Target, a HEAT repeat protein from Kineococcus xinjiangensis: MPLDCCDDHEQYRRDKVADIQGQDVIAATDALLELALNDPDRAFVEDLLVRVLEQPGAVDVRALAVTCLGHTARIHGAIGHHRVLPLLAGLRNDLDPDVACRVDDALGDIEMFAPPSSGSESG

Starting nanobody: DVQLQASGGGSVQAGGSLRLSCVASQNLGDNTLLGWYRQVPGSQRERVALILYDYIEYAGSVEGRFTISRDNAKNSIYLQMNNLKPEDSAVYYCRAKTSKVYWGQGTQVTVSS

Here is the predicted structure of the unmutated complex.
């Protein structure tokens, strides 16, 4: 859902990013899901998810980030394929099976809702 | 403030089922992040299931066995737990997040071999 009711959506984003970077795994997973489902800026959400996955971190946070790339494709009908598909392909080999096992579901969402040949990923 | 009352815990043999209920003191909109968490003594609370709008997320250890649902008309969230295992034994907490976080008091689930 859009954040139109909040005058300072930058503060909202800063608070959520801080939670994602913090030590409280419950707060981090809440914030990640809330941003992925509520923030209207696909590019911002995608960039955040990619950065979460490029760093070491709690398994639950990283696993949810994989799932949220699928949600982003489904919600927006678009994803940055050039950046996201190689990242997901590499995560199939992640040493953590909870991260690796979500990759195929996320790729399935991307293929269903934001396929590379559709032109929706051109943004 | 929102008050959450969890119930439905108890003792059950492995393979059995339980249904947890959590009633909120006021209406919770679809934009409320709702969930069930569990804790064994000496460990951190861990996520069991979340629901936000129509999206549901389960911990890998319970997927296929547990089902979260909500009934907005009754201000309630539920956790149907099937094929219970001894490792599911824990205190289960419901949780609602709006601008603030609200926790239920917890309900004990004990699964014996």
């Amino acid at each position: 859902m859009p954040l139109d009711c909040c005058d300072d959506h930058e503060q909202y984003r800063r608070d959520k990013v801080a939670d994602i970077q913090g030590q409280d795994v419950i707060a981090a997973t809440d914030a990640l899901l809330e941003l992925a489902l509520n923030d209207p800026d696909r590019a911002f959400v995608e960039d955040l998810l990619v950065r979460v996955l490029e760093q070491p971190g709690a398994v639950d946070v990283r696993a949810l980030a994989v799932t949220c790339l699928g949600h982003t494709a489904r919600i927006h009908g678009a994803i940055g394929h050039h950046r996201v598909l190689p990242l997901l392909a590499g995560l199939r080999n992640d040493l953590d099976p909870d991260v690796a096992c979500r990759v195929d579901d996320a790729l399935g969402d991307i293929e269903m809702f934001a396929p590379p040949s559709s032109g929706s990923e051109s943004g | 403030d929102v008050q959450l009352q969890a119930s439905g815990g108890g003792s059950v043999q492995a393979g059995g089922s339980l249904r947890l209920s959590c009633v909120a003191s006021q209406n919770l909109g679809d934009n409320t992040l709702l969930g069930w968490y569990r804790q064994v003594p000496g460990s951190q609370r861990e996520r069991v299931a979340l629901i936000l709008y129509d999206y549901i997320e389960y911990a890998g250890s319970v997927e296929g066995r547990f089902t979260i649902s909500r009934d907005n008309a009754k201000n309630s969230i539920y956790l149907q737990m099937n094929n219970l295992k001894p490792e599911d034994s824990a205190v289960y907490y419901c949780r609602a997040k709006t601008s603030k976080v609200y926790w239920g008091q917890g309900t004990q689930v004990t699964v014996s071999s």

The site lay on the target's helices, where hydrophobic I26, L33, L37 and L64 sat among acidic D30 and E34, polar N38 and H71, and basic K16 and R102. Residues are numbered sequentially along each chain, not by an antibody scheme. All structures and binding changes here were computed, with nothing measured at the bench.

Trial 1 combined L33R in CDR1 with K97D in CDR3, and predicted binding was far weaker. Both original residues had rested against the target's D30 and E34, with K97 forming a salt bridge to E34. The variant could not be placed reliably, though an aspartate facing those acids was a plausible liability.

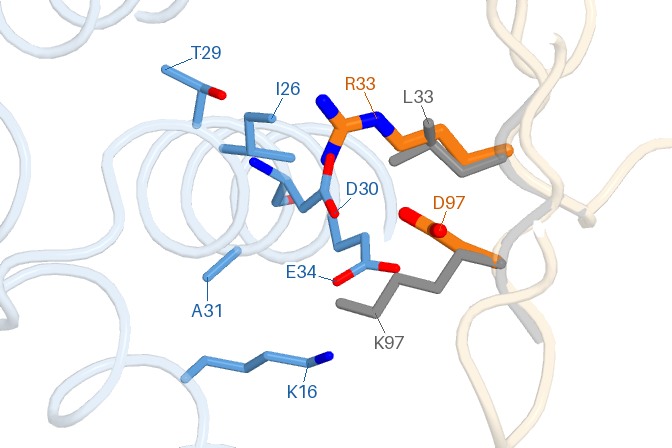
L33R and K97D overlaid on the earlier pose near target K16, D30 and E34, with old side chains gray, new ones orange and target residues blue. Here and below, any dashes link polar atoms that lie close in one sampled model; the text goes by what most predictions agree on, which may be fewer bonds.

In trial 2, L33Y alone reduced predicted binding. The tyrosine hydrogen-bonded to the target's E34 but lost D30, while the binder's L52 and Y53 gave up contacts nearby. The larger ring may have nudged CDR2 away.

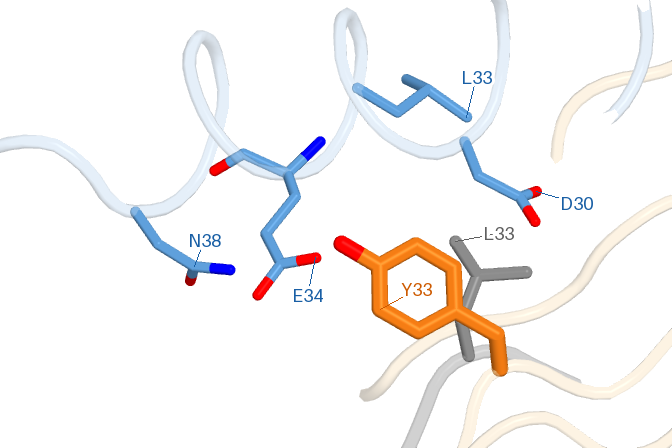
L33Y beside target D30, L33, E34 and N38.

Trial 3 tried L50Y and Y53Q in CDR2, and computed binding went down. Y50 reached the target's L33 and L64, where leucine had only grazed L33. But Y53 had lain against target L37 and hydrogen-bonded to N38, and glutamine kept just a faint touch on N38, a loss that perhaps outweighed the gain.

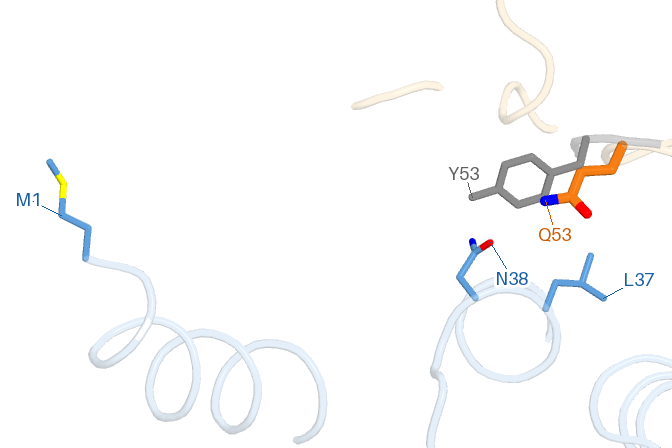
Y53Q with target L37 and N38.

With L50I, Y53V and R95Y in trial 4, predicted affinity was much lower. No dependable pose emerged. The substitutions removed both Y53's hydrogen bond and the salt bridge from CDR3's R95 to target D30, so the blame could not be divided.

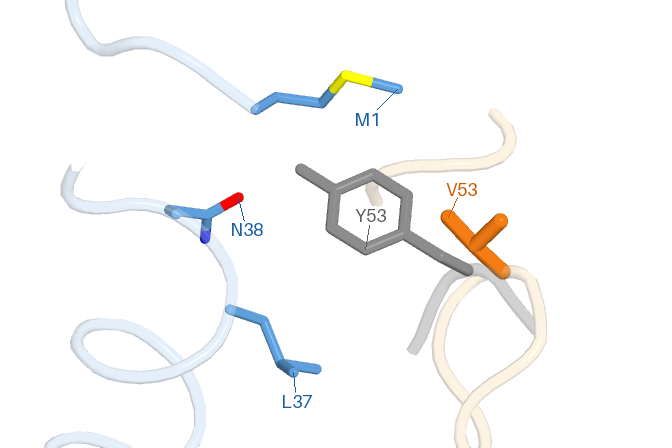
Y53V on the earlier pose, near target L37 and N38.

Trial 5 made the single CDR2 substitution L52F, which was predicted to bind more tightly. Phenylalanine kept leucine's contacts with target E34 and L37 and extended to target L33, although the binder's Y55 slipped off L37. The broader ring probably covered the exposed leucines better. This became the current lead.

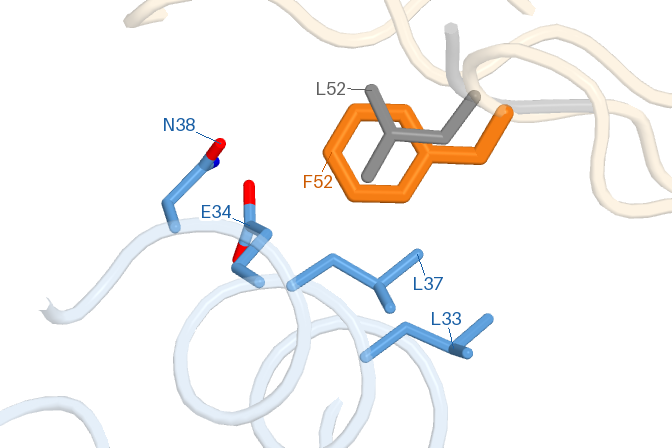
L52F among target L33, E34, L37 and N38.

Trial 6 added Y55F and E57D, both in CDR2, and predicted binding was greatly improved. F55 retained the tyrosine's contacts with target L33, L64, T67 and H71 and added L37 and C68. D57 preserved the salt bridge to R102 and settled against L64. Elsewhere, the backbone of the binder's Y58 hydrogen-bonded to R102, and framework W103 met I26. Shedding a hydroxyl and shortening the acid may have allowed a closer fit, and both substitutions were carried forward.

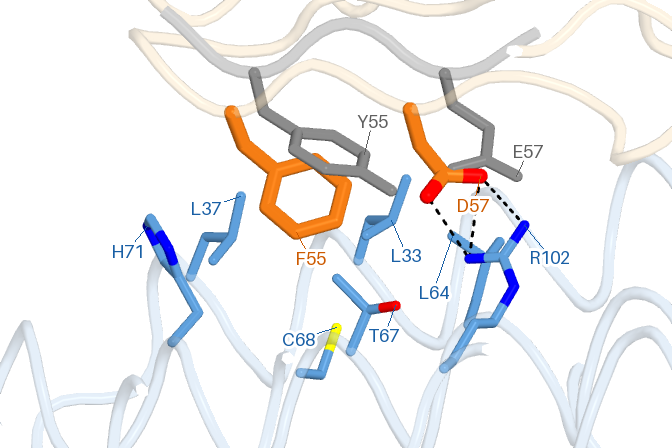
Y55F and E57D with target L33, L37, L64, T67, H71 and R102.

Y53L and K97R, in trial 7, lowered predicted affinity. Arginine bridged to both target D30 and E34, where lysine had bridged only to E34, but it remained near positive K16. Leucine lost Y53's hydrogen bond to N38, and nothing replaced it, which may have been the greater cost.

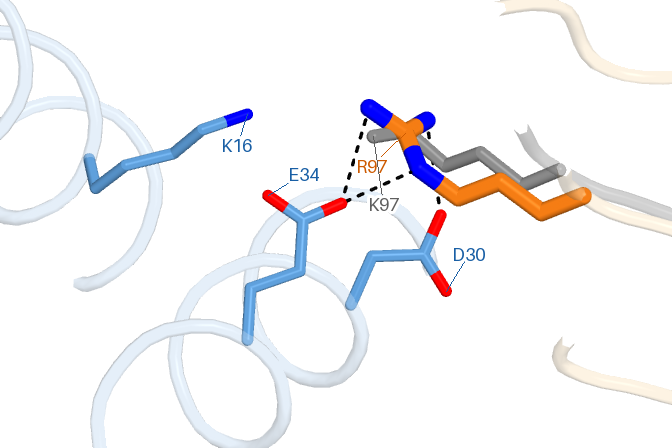
K97R near target K16, D30 and E34.

Trial 8 brought together Y53P, F55Y and Y58W, and computed binding dropped sharply. Proline let go of target N38, tyrosine lost F55's contacts with L64, T67 and C68, and tryptophan only brushed R102, without the backbone hydrogen bond. CDR2 had apparently loosened at several points at once.

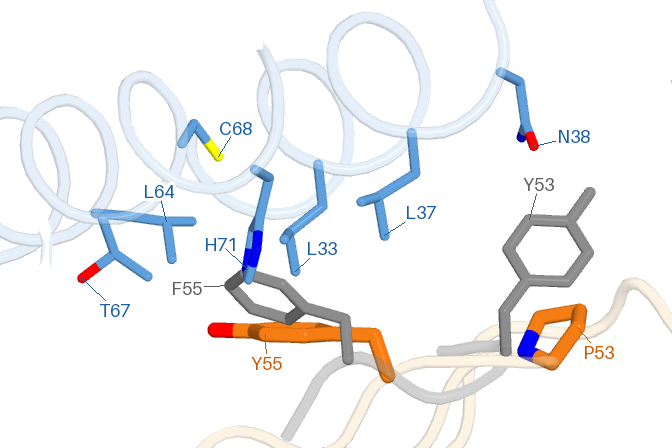
F55Y and Y53P with target L37, N38, L64, T67 and H71.

The F52P, D57S and R95K variant of trial 9 was predicted to bind far more weakly. Its position on the target was uncertain. It lacked the ring over target L33 and L37, the acid facing R102 and the arginine at D30, and any of these could have mattered.

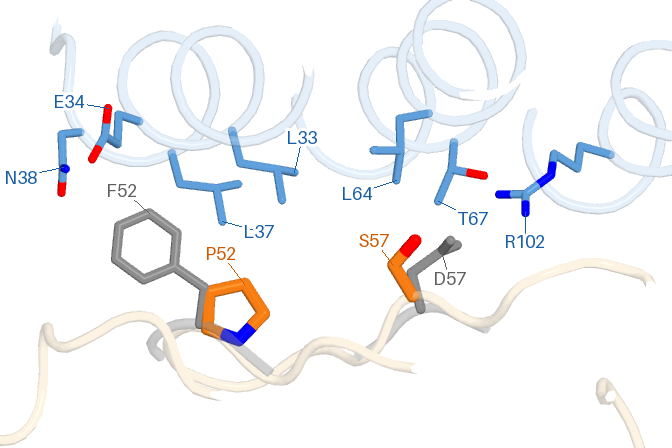
F52P and D57S on the earlier pose, with target L33, L37, L64 and R102.

Trial 10 introduced L28F and L33I in CDR1 along with Y53G, and predicted binding was stronger. Position 28 made no lasting contact before or after. I33 stayed on target D30 and traded target L33 for E34. Glycine gave up Y53's hydrogen bond to N38, but the binder's N31 now supplied one, which may explain why losing the tyrosine was tolerated this time. All three substitutions entered the current lead, their separate effects unknown.

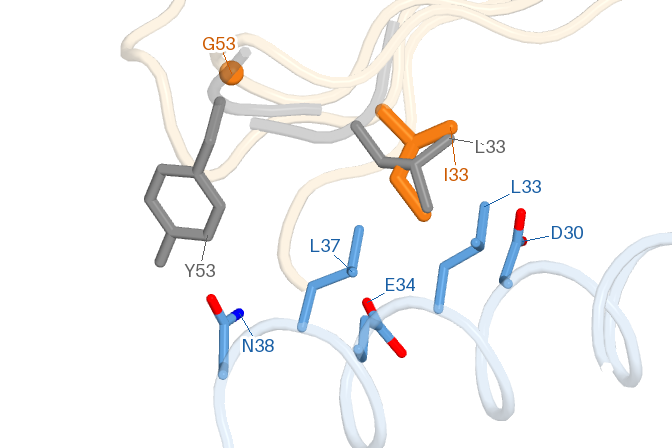
L33I and Y53G beside target D30, E34, L37 and N38.

In trial 11, D57G made computed binding go down. Glycine lost both the packing against target L64 and the salt bridge to R102. The binder's E63 paired with R102 instead, but an acid elsewhere seemed an incomplete replacement for one that also touched L64.

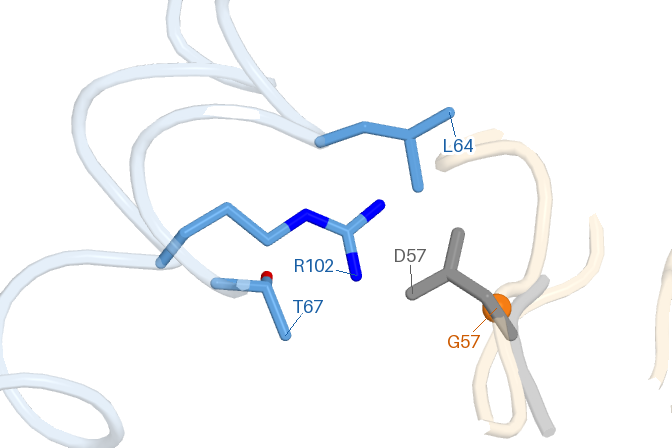
D57G with target L64, T67 and R102.

Predicted binding was reduced by F52L and F55I in trial 12. L52 touched the same target residues as F52, but I55 held only L37 and H71, leaving L33, L64 and T67. The hydrogen bond from the binder's N31 to N38 also disappeared. Smaller aliphatic side chains probably filled this surface less well than the rings.

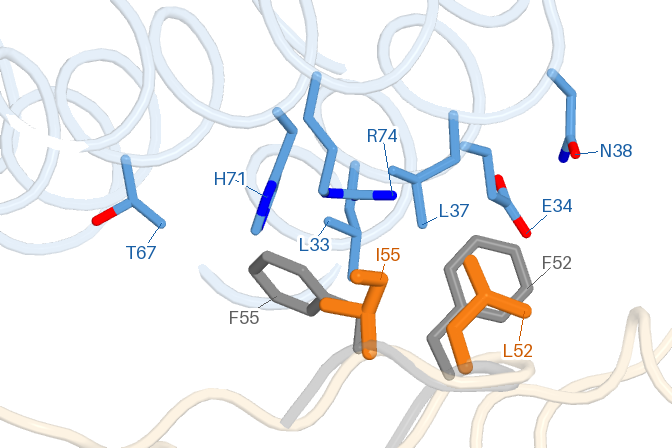
F55I and F52L with target L33, L37, T67 and H71.

Trial 13 tested A59S in CDR2 and left predicted binding essentially unchanged. Alanine had made no regular contact, and serine merely skimmed target D98 and R102, as suits a position at the rim. The current lead kept its alanine.

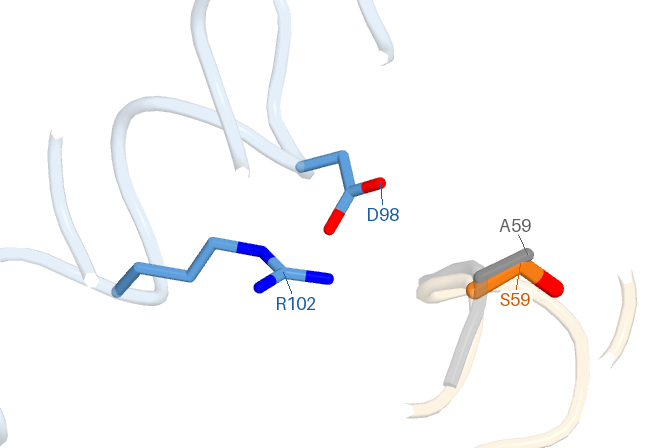
A59S near target D98 and R102.

For F55W and D57R, in trial 14, predicted affinity was far lower. No trustworthy complex was obtained. Arginine replaced the partner of target R102 with a like charge, and tryptophan may have been too bulky for F55's place between the leucines and H71.

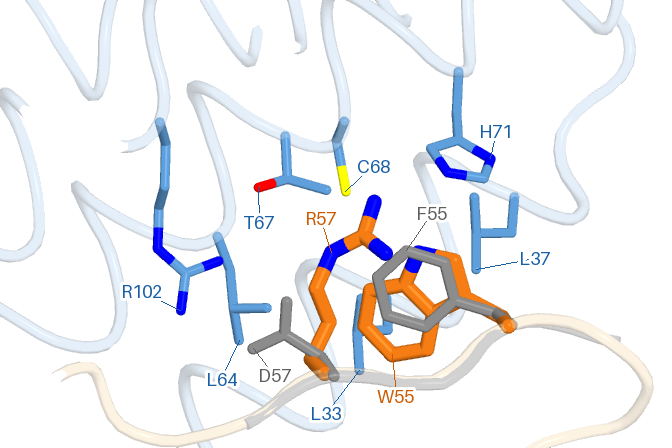
F55W and D57R on the earlier pose, with target L37, L64, H71 and R102.

Trial 15 changed only F55, to serine, and F55S was predicted to bind more weakly. Serine found a hydrogen bond to target R74 but abandoned L33, L37, L64, T67 and H71. The binder's L50 also lost target L33, and R95 lost I26. The polar contact apparently could not make up for so much nonpolar packing.

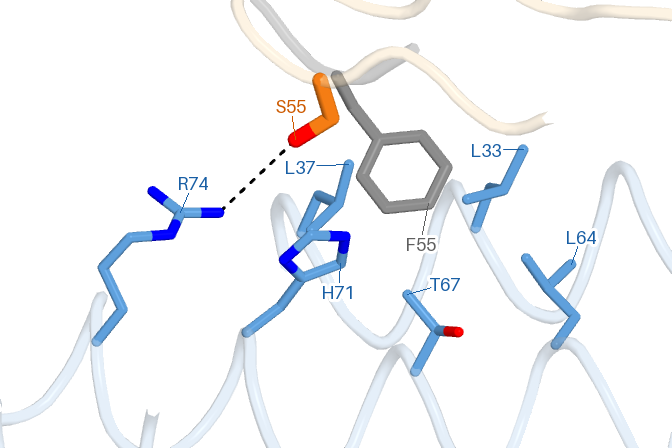
F55S with target L33, L37, L64, H71 and R74.

Computed binding fell steeply with L50Q, F52K and R95E in trial 16. The variant had no well-defined pose. Polar side chains replaced the hydrophobic ones covering target L33 and L37, and an acid replaced the partner of D30, all likely mismatches.

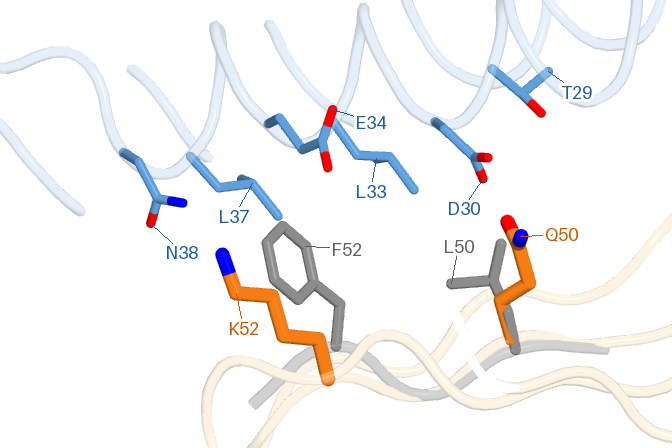
F52K and L50Q on the earlier pose, near target L33, E34 and L37.

In trial 17, R95L by itself made predicted binding much weaker. Arginine had leaned on target I26 while pairing with D30, and with leucine the binder could not be docked convincingly. The salt bridge was probably an anchor. Every variant that replaced R95 fared similarly, even the one with lysine, though only this trial isolated the position.

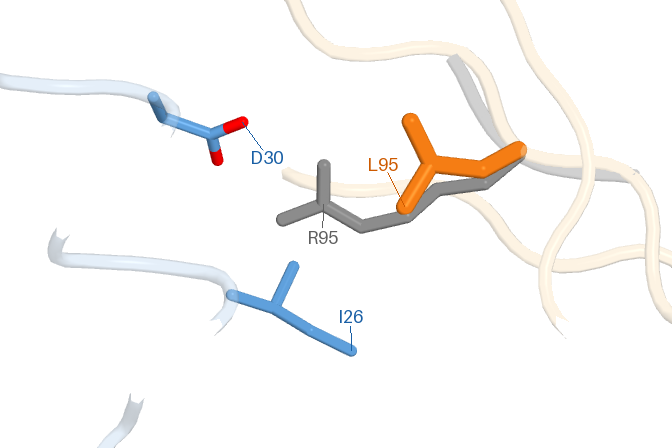
R95L on the earlier pose, beside target I26 and D30.

Trial 18 combined I33L, F55V and D57E, and predicted affinity was lower. The binder's L33 and E57 kept their predecessors' contacts, but valine reached only target L37 and H71, and R95 came away from I26. The resemblance to F55I pointed to the missing ring, without proving it.

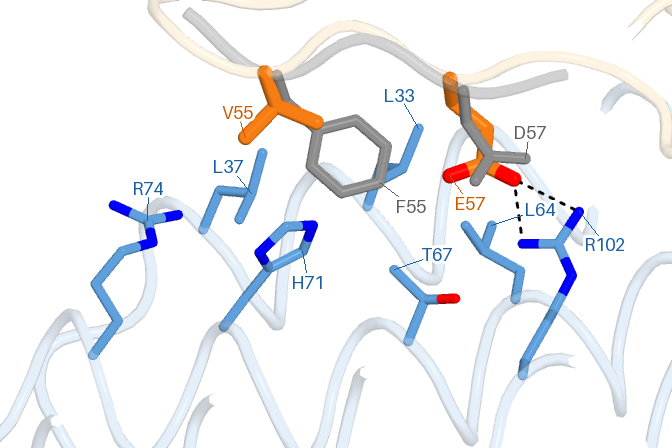
F55V and D57E with target L37, L64, H71 and R102.

The best design came from trial 10 and carried L28F, L33I, L52F, Y53G, Y55F and E57D. Its modelled interface was confident, and it was predicted to bind far more tightly than the starting nanobody.

Final sequence: DVQLQASGGGSVQAGGSLRLSCVASQNFGDNTILGWYRQVPGSQRERVALIFGDFIDYAGSVEGRFTISRDNAKNSIYLQMNNLKPEDSAVYYCRAKTSKVYWGQGTQVTVSS

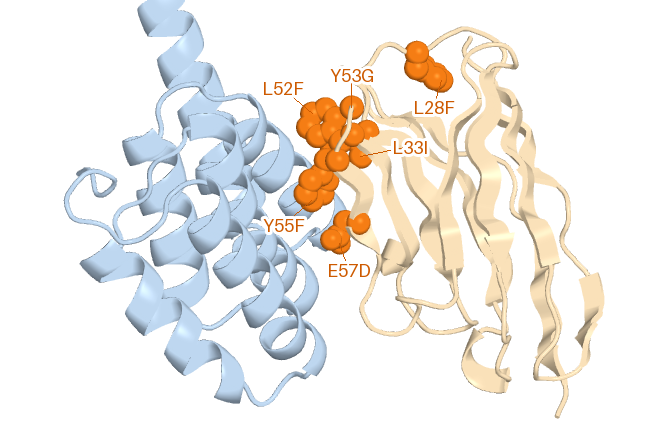
The final complex, with the target pale blue, the binder pale orange and side chains that differ from the start as orange spheres.

Against this target, the predictions favor a hydrophobic center flanked by matched charges. The center is best served by phenylalanines at binder positions 52 and 55, covering target L33 and L37, with F55 extending to L64, T67 and H71. On one flank they favor arginine at 95 for target D30, supported by K97 at E34. On the other they favor an acid at 57, aspartate in the best design, for R102 and L64. An aliphatic residue suits position 33, and target N38 appears to want a hydrogen-bond partner, whether Y53 or N31. Framework Y37 and W103 cover target I26.

The predictions argue against replacing R95, shrinking F55, removing the acid at 57 or putting tyrosine at 33. Variants that reversed the charge at 57, 95 or 97 also did poorly, though always alongside other substitutions. A new hydrogen bond or salt bridge was no gain in predicted binding when existing packing was lost in exchange.